The binder is a minibinder of 63 residues, and its target is an HNH nuclease from Methylobacterium; the sequence shown may be only one domain of it.

Target: MAAARTPRAKRPDEMTRFRAWLTANGAEVLAPTNPYEVVRFRGSQGVSIIYRSDTKPISRMTGQAAEALATFRRGEAMRFVPATGKTAPAKIEPIVRALLERDGPTCFYCDAPFSETLPPTREHLLSRTHSGPDHIANQALACQPCNLKAGHLSLVEKIRLRDRLRAERSAS

Starting binder: MTEAERENAEARAYGAALARRVEAGEPLEDVLEDGLKTVPEPLRDAVAILVRVMLAKPEDFPR

The predicted pose of the binder on its target:
């Protein structure tokens, strides 16, 4: 009879807790492909990896891994969602699909392409608080950061914001 | 009244005038091409949006 494995309450190590946090926030934890992969996960930017070396418990991080680990260590949440794609279009509201076809897959304000890390949101150009209609003529697609900057600005102010943000993008 | 409020009121007035031309029978794209030239340049994009919103009909909503 082998010695009993007495399961004292083991505190899960940081990486075990991190893998659970990744799953809870929508990432897919993947099997490692070699012994130096501490964590491998599919998130909003595709596959991200934390590596170890023979001497360092963390030697390198790729993709979203550094951002995700830092967010986890702060005790904060981070949402991992696919960027717009074929599966996402099957679940996207018809008006969002129509806006993608009308305007292309870039933000109304900053002109950045939509992606797994920068998904589209619906923007009402005349805000609903100002009786703006729910019609496609009154809508555009914007990334979340730009949508937040726009808030409830008037239409003229929203156009100025767009012009400023596009100018900043061209300069960088 | 703020400067932004004045500019939005001005843009709405231009938009209403151009929308009336379309309602009277002029093609929308012709009104936008020619009529926006009478609008101060900083307001043109806002006015173009307003014209389309003012002409939007409930049956035009996508599902």
């Amino acid at each position: 009879m082998a010695a009993a494995r007495t399961p004292r309450a083991k505190r899960p190590d940081e990486m075990t807790r991190f893998r659970a946090w990744l799953t809870a926030n929508g990432a897919e934890v993947l099997a490692p492909t070699n012994p130096y992969e501490v964590v491998r996960f599919r998130g909003s930017q595709g596959v991200s990896i934390i590596y170890r070396s023979d001497t360092k418990p963390i030697s390198r991080m790729t993709g979203q891994a550094a951002e995700a680990l830092a967010t986890f260590r702060r005790g904060e949440a981070m949402r991992f969602v696919p960027a717009t794609g074929k599966t996402a279009p099957a679940k996207i509201e018809p008006i969002v699909r129509a806006l993608l076809e009308r305007d292309g897959p870039t933000c109304f304000y900053c002109d950045a392409p939509f992606s797994e890390t920068l998904p589209p949101t619906r923007e009402h150009l005349l805000s609903r608080t100002h009786s703006g209609p729910d019609h496609i003529a009154n809508q555009a697609l914007a990334c979340q950061p730009c949508n937040l900057k726009a808030g409830h600005l008037s239409l003229v102010e929203k156009i100025r914001l767009r012009d400023r943000l596009r100018a900043e993008r061209s300069a960088s | 009244m703020t400067e932004a409020e004045r500019e939005n009121a001005e843009a709405r007035a231009y938009g209403a005038a151009l929308a009336r031309r379309v309602e009277a029978g002029e093609p929308l794209e012709d009104v936008l091409e020619d009529g926006l030239k009478t609008v101060p340049e900083p307001l043109r994009d806002a006015v173009a949006i307003l014209v389309r919103v003012m002409l939007a009909k409930p049956e035009d909503f996508p599902r």

The site combines a greasy surface with charged residues. On the target, Leu155, Val156, Glu157, Arg160 and Asp163 lie along one helix, with Ser154 in the loop just before it. Other loops supply Leu125, Leu126 and the stretch from Pro133 to Asn138. The binder met this surface with two helices and its C-terminal loop. In helix 1, Ala4 touched Glu157, Glu7 formed a salt bridge with Arg160, and Asn8 hydrogen-bonded to Ser154 and to the backbone of Val156. In helix 3, Leu43, Ala46, Ile49, Leu50 and Val53 covered the greasy patches, while Ala56, Phe61 and Pro62 in the loop reached His135 and Ile136.

Every structure and outcome below was computed, not measured: plausible, but untested.

Each variant was compared with the working design, the best found up to that point.

## Variant 1: N8E

The mutation N8E left predicted binding about level, so the working design stayed as it was. Asn8, in helix 1, had bonded to the target's Ser154 and Val156 backbone and rested against Val156. Glu8 kept only faint contact there, although the neighboring Glu7 now touched Val156. That new contact may have offset the lost hydrogen bonds.

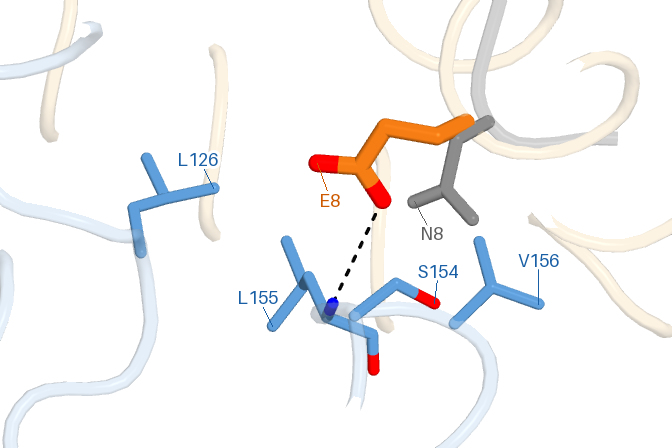
The N8E mutation, with the old side chain in gray, the new one in orange and the target's Leu126, Ser154, Leu155 and Val156 in blue. Here and below, any dashes link polar atoms that lie close in one sampled model; the text counts only contacts that most of the models share.

## Variant 2: A46G

With A46G, the variant ranked lower, and the working design was kept. Ala46 sits in helix 3, where its methyl group had touched the target's Leu155 and Val156. Glycine has no side chain, and only slight contact with Leu155 and Ile159 remained. Asn8 also lost its hold on Val156. Losing greasy surface here probably hurt.

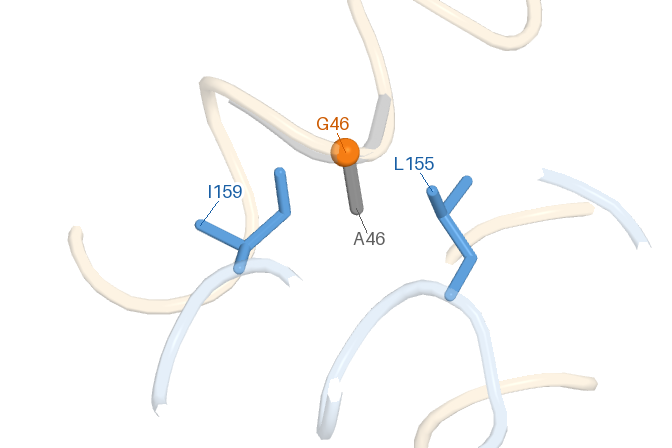
The A46G mutation near the target's Leu155 and Ile159, with the old binder laid onto the new pose.

## Variant 3: V53L and D60E

Together, V53L and D60E made the design far less likely to bind, by the model, and neither was carried forward. Val53, near the end of helix 3, had touched the target's Pro133, Ala137 and Asn138. Leu53 kept the last two and exchanged Pro133 for Leu126, a residue that the binder's Leu50 then lost. In the loop, Asp60's weak contact with His135 disappeared. These modest changes do not explain so large a drop, nor do they show which mutation caused it.

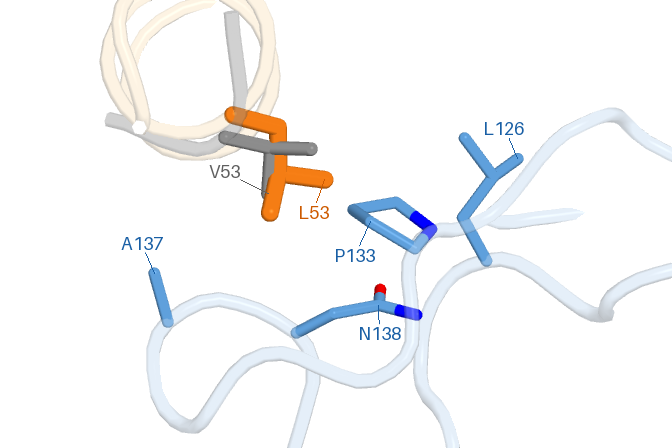
The V53L mutation beside the target's Leu126, Pro133, Ala137 and Asn138.

## Variant 4: L43M

Predicted affinity decreased with L43M, and the working design stood. Leu43, at the start of helix 3, had rested against the target's Val156. Methionine is also greasy but more flexible, and Met43 held no lasting contact with the target. Asn8's hydrogen bond to the Val156 backbone went too. The weaker grip around Val156 may account for the result.

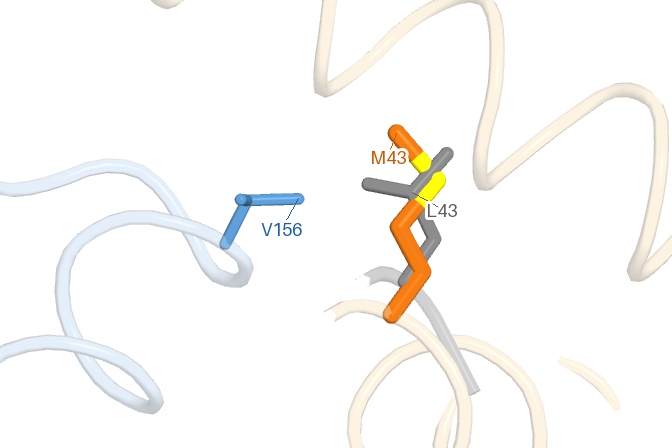
The L43M mutation near the target's Val156.

## Variant 5: E7W and I49L

The pair E7W and I49L gave weaker predicted binding and was set aside. In helix 1, Glu7's salt bridge with the target's Arg160 gave way to Trp7 lying against Arg160 and Val156. In helix 3, Leu49 touched the same Leu125 and Leu155 as Ile49 had, while Ala46 lost Val156. The missing charge pair is a possible cause, but the two mutations were not tested apart.

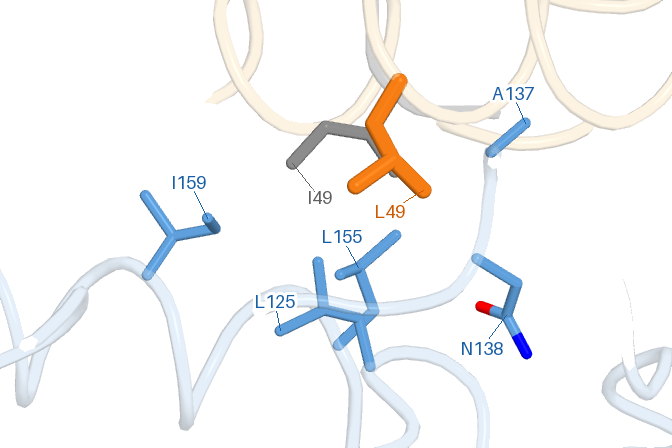
The I49L mutation among the target's Leu125, Ala137, Asn138, Leu155 and Ile159.

## Variant 6: I49P and R63H

I49P and R63H together ranked far lower, so the working design did not change. Ile49 had filled a greasy spot between the target's Leu125 and Leu155, and Arg63, the last residue, had only grazed Pro94 and Ile95. The model could no longer place the binder reliably, so there are no new contacts to read. Proline tends to break helices, which makes I49P the likelier culprit, though the pair leaves this unproven.

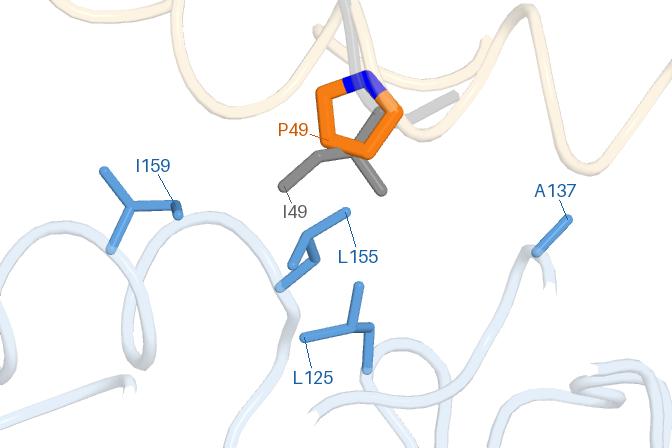
The I49P mutation near the target's Leu125, Ala137, Leu155 and Ile159.

## Variant 7: A4K and A46W

For A4K with A46W, predicted binding was much weaker, and both were dropped. Ala4 had touched the target's Glu157, a residue whose negative charge might have welcomed a lysine. Ala46 had sat against Leu155 and Val156, where tryptophan is very much larger. Again the model gave no dependable placement. The bulk of Trp46 may have been too much for this spot, but the result cannot separate the two mutations.

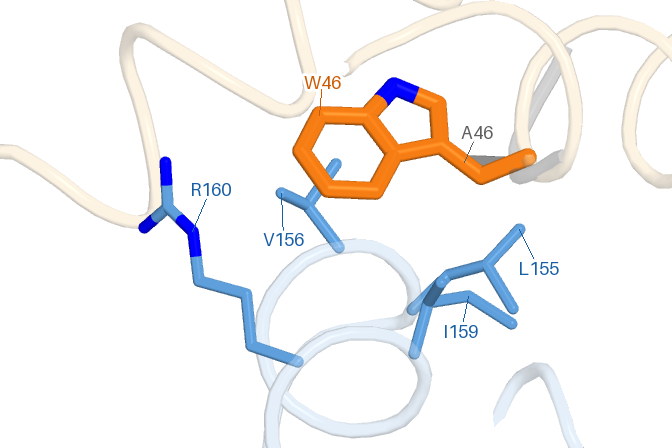
The A46W mutation near the target's Leu155, Val156, Ile159 and Arg160, with the variant laid onto the earlier design's pose.

## Variant 8: A56L and D60L

A56L and D60L made the variant rank lower, leaving the working design in place. Both positions lie in the C-terminal loop. Leu56 kept Ala56's contact with the target's His135 and added Pro35, while Leu60 moved from His135 to Ser131. The binder shifted, however, and contacts were lost elsewhere: Asn8's bond to the Val156 backbone, Leu43's touch on Val156 and Leu50's on Leu126. The added greasy bulk may have cost more in the helices than it gained in the loop.

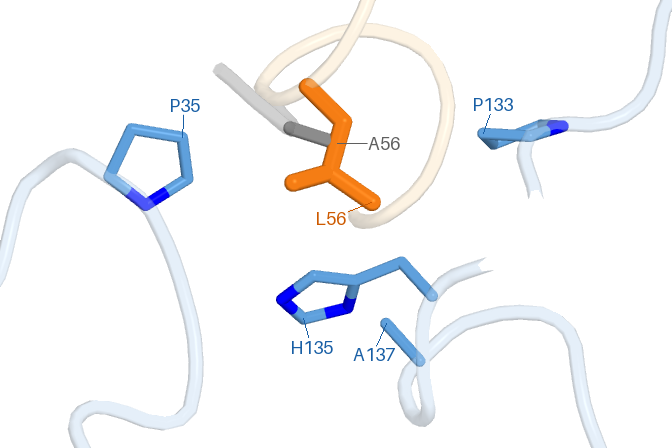
The A56L mutation near the target's Pro35, Pro133, His135 and Ala137, with the old binder laid onto the new pose.

## Variant 9: A46V

A46V ranked higher and became the new working design. Val46 kept Ala46's contacts with the target's Leu155 and Val156 and also reached Ile159. Glu7 gained a touch on Val156, while Leu43 lost its own. A slightly larger greasy side chain seems to suit this patch.

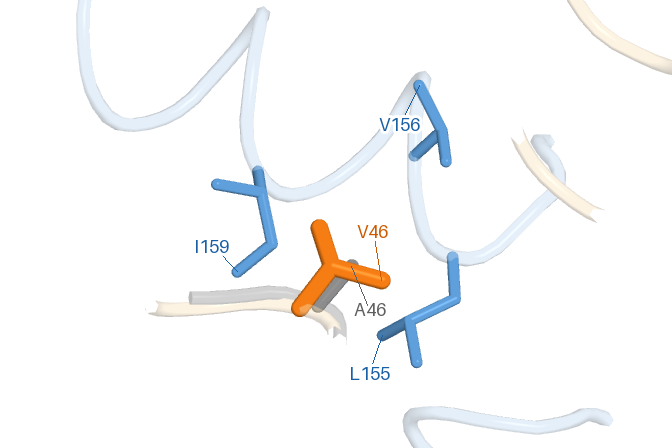
The A46V mutation beside the target's Leu155, Val156 and Ile159.

## Variant 10: E7M and P58S

With E7M and P58S, predicted affinity hardly moved, and the working design was retained. Met7 kept the touch on the target's Val156 but could not hold Glu7's salt bridge with Arg160. As the binder shifted, its Glu3 took over that bridge, which may explain the even result. Val53 lost Ala137 and Phe61 lost His135. Position 58, in the loop, had no lasting target contact before or after.

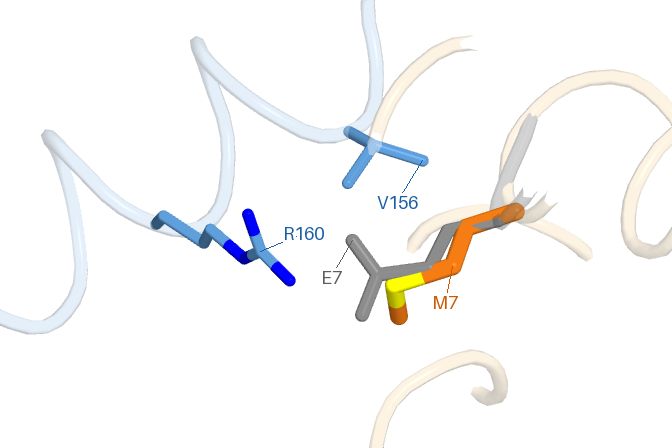
The E7M mutation near the target's Val156 and Arg160.

## Variant 11: P42E

P42E ranked level with the working design, which stayed unchanged. Residue 42, at the start of helix 3, had no lasting contact with the target as proline or as glutamate. A change made away from the interface would be expected to matter little.

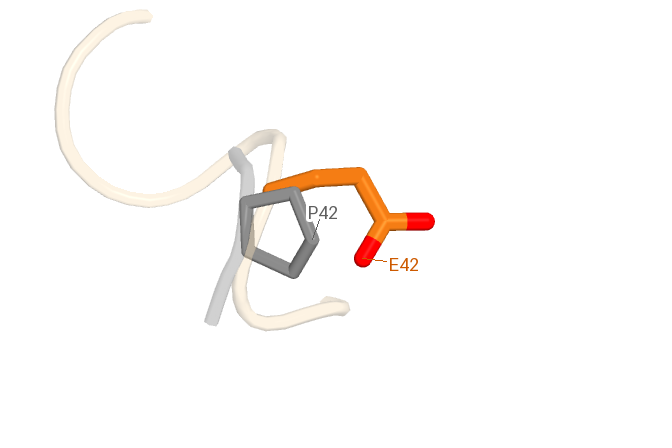
The P42E mutation, at a position with no target residue close enough to be drawn.

## Variant 12: N8Q and I49F

N8Q and I49F left the design far less likely to bind, by the model, and were not kept. Asn8 still held the target's Ser154 and Val156, and Ile49 now touched Leu125, Leu155 and Ile159. Glutamine is a longer relative of asparagine, and phenylalanine is a bulky, flat ring. No trustworthy placement came back, so the contacts cannot say which mutation did the harm.

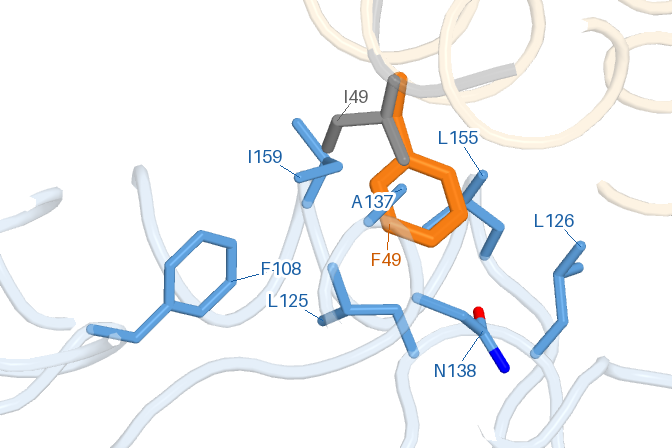
The I49F mutation among the target's Phe108, Leu125, Leu126, Ala137, Asn138, Leu155 and Ile159, with the variant laid onto the earlier design's pose.

## Variant 13: K57F and F61W

Predicted binding was weaker with K57F and F61W, and the working design held its place. In the loop, Lys57's backbone had hydrogen-bonded to the target's His135; Phe57 touched His135 and Ser131 instead. Phe61 had covered His135 and Ile136, but Trp61 moved to Leu126. The binder shifted as a whole. Larger rings may have disturbed a loop that already fitted, although new contacts did form.

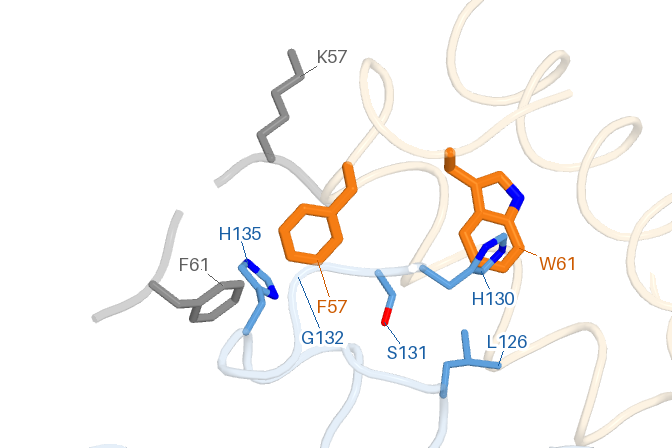
The K57F and F61W mutations near the target's Leu126, His130, Ser131, Gly132 and His135, with the old binder laid onto the new pose.

## Variant 14: D45W and A56L

D45W with A56L ranked far lower, and neither was adopted. In the working design, helix 3's Asp45 made a salt bridge with the target's Arg162, despite the like charge of Asp163 nearby. Trp45 has no charge to offer and lay against Arg162, Ile159 and Phe108. Leu56 kept His135 and added Pro133. Losing the charge pair probably contributed, but A56L came along with it.

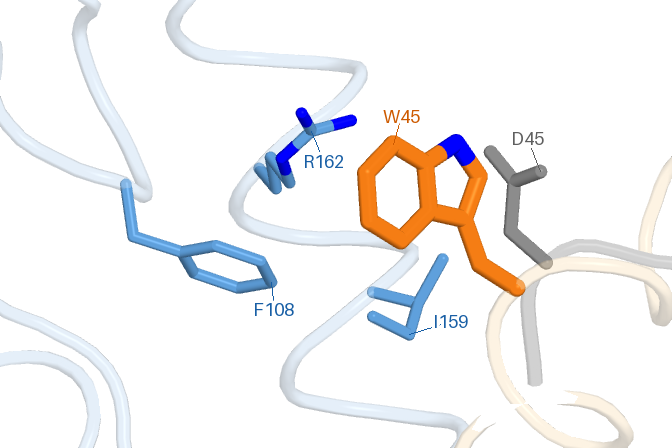
The D45W mutation near the target's Phe108, Ile159 and Arg162.

## Variant 15: N8R

Predicted affinity decreased with N8R, so the working design stayed. Asn8's hydrogen bonds to the target's Ser154 and Val156 backbone were lost, leaving only faint contact. The binder shifted, and Ala4 came away from Glu157. Since N8E had lost the same bonds at no clear cost, their loss is not a full explanation; arginine's length or positive charge may have added to it.

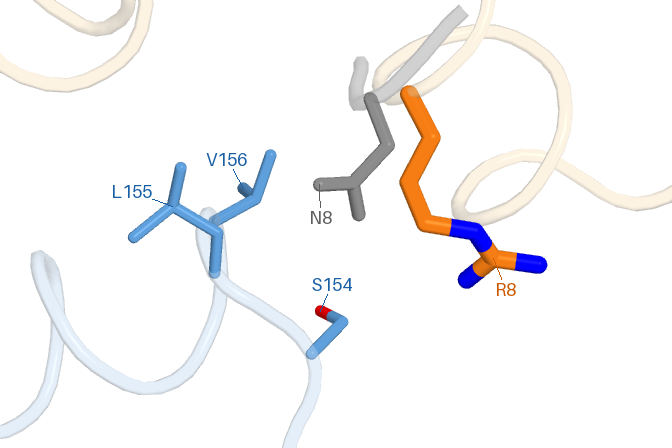
The N8R mutation near the target's Ser154, Leu155 and Val156.

## Variant 16: E7K and D45E

E7K and D45E together gave stronger predicted binding and entered the working design. Lys7 kept the touch on the target's Val156 but gave up the salt bridge with Arg160, which the binder's Glu3 picked up. Glu45 kept Asp45's salt bridge with Arg162, still close to Asp163. Ile49 lost Ile159. Keeping both arginines paired with acids fits the gain, but the two mutations cannot be credited separately.

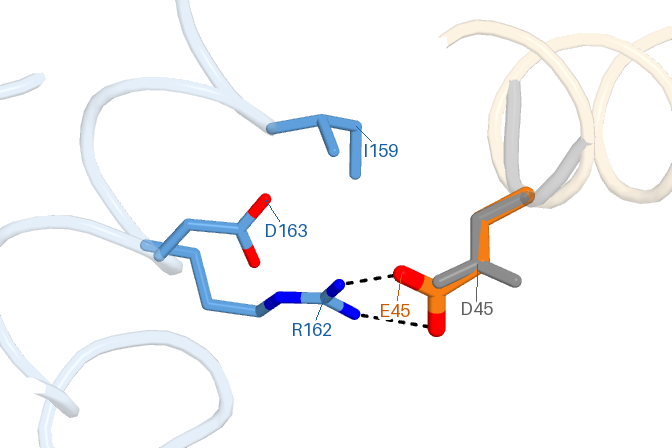
The D45E mutation near the target's Ile159, Arg162 and Asp163, with the old binder laid onto the new pose.

## The best design

This last variant was the best overall, with A46V, E7K and D45E separating it from the start.

Final binder: MTEAERKNAEARAYGAALARRVEAGEPLEDVLEDGLKTVPEPLREVVAILVRVMLAKPEDFPR

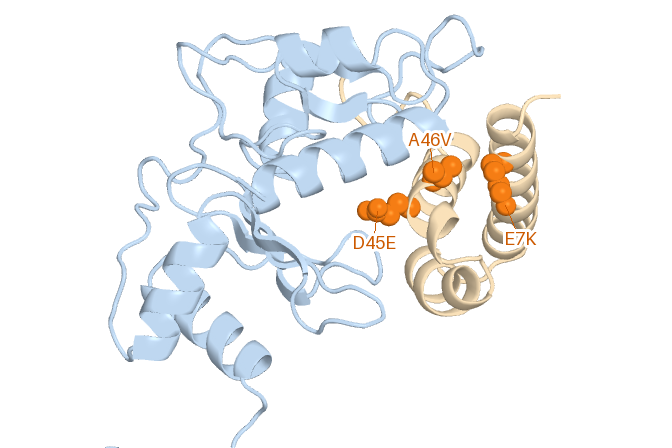
The whole final complex, with the target in pale blue, the binder in pale orange and the side chains that differ from the start as orange spheres.

## What this target wants from a binder

The predictions favor a greasy face on helix 3, set against the target's Leu125, Leu126, Leu155, Val156 and Ile159. Position 46 gives the clearest lesson: valine did better than alanine, and glycine did worse. Tryptophan failed there, though alongside another mutation. At 49, isoleucine outlasted leucine, proline and phenylalanine, and at 53 valine outlasted leucine, but every one of those replacements had a partner. Leu43 is a puzzle: methionine ranked lower, yet the best design no longer relies on leucine's contact with Val156.

The target's Arg160 and Arg162 call for acids. Glutamate at 45 serves Arg162, and Glu3 can serve Arg160, which leaves position 7 free to be lysine. In the final model, Arg44 also pairs with the target's Asp54, and Arg52 hydrogen-bonds to the backbone of Thr33.

At position 8, asparagine is a sound choice for Ser154 and Val156. Glutamate was tolerated, while arginine was not. In the loop, the predictions favor keeping Ala56, Lys57 and Phe61 near His135, since variants with larger side chains at 56 and 57, or tryptophan at 61, all ranked lower, always in pairs.

What to avoid, then, is proline within helix 3, oversized rings in its greasy face, and the loss of an acid facing either arginine unless another can take its place.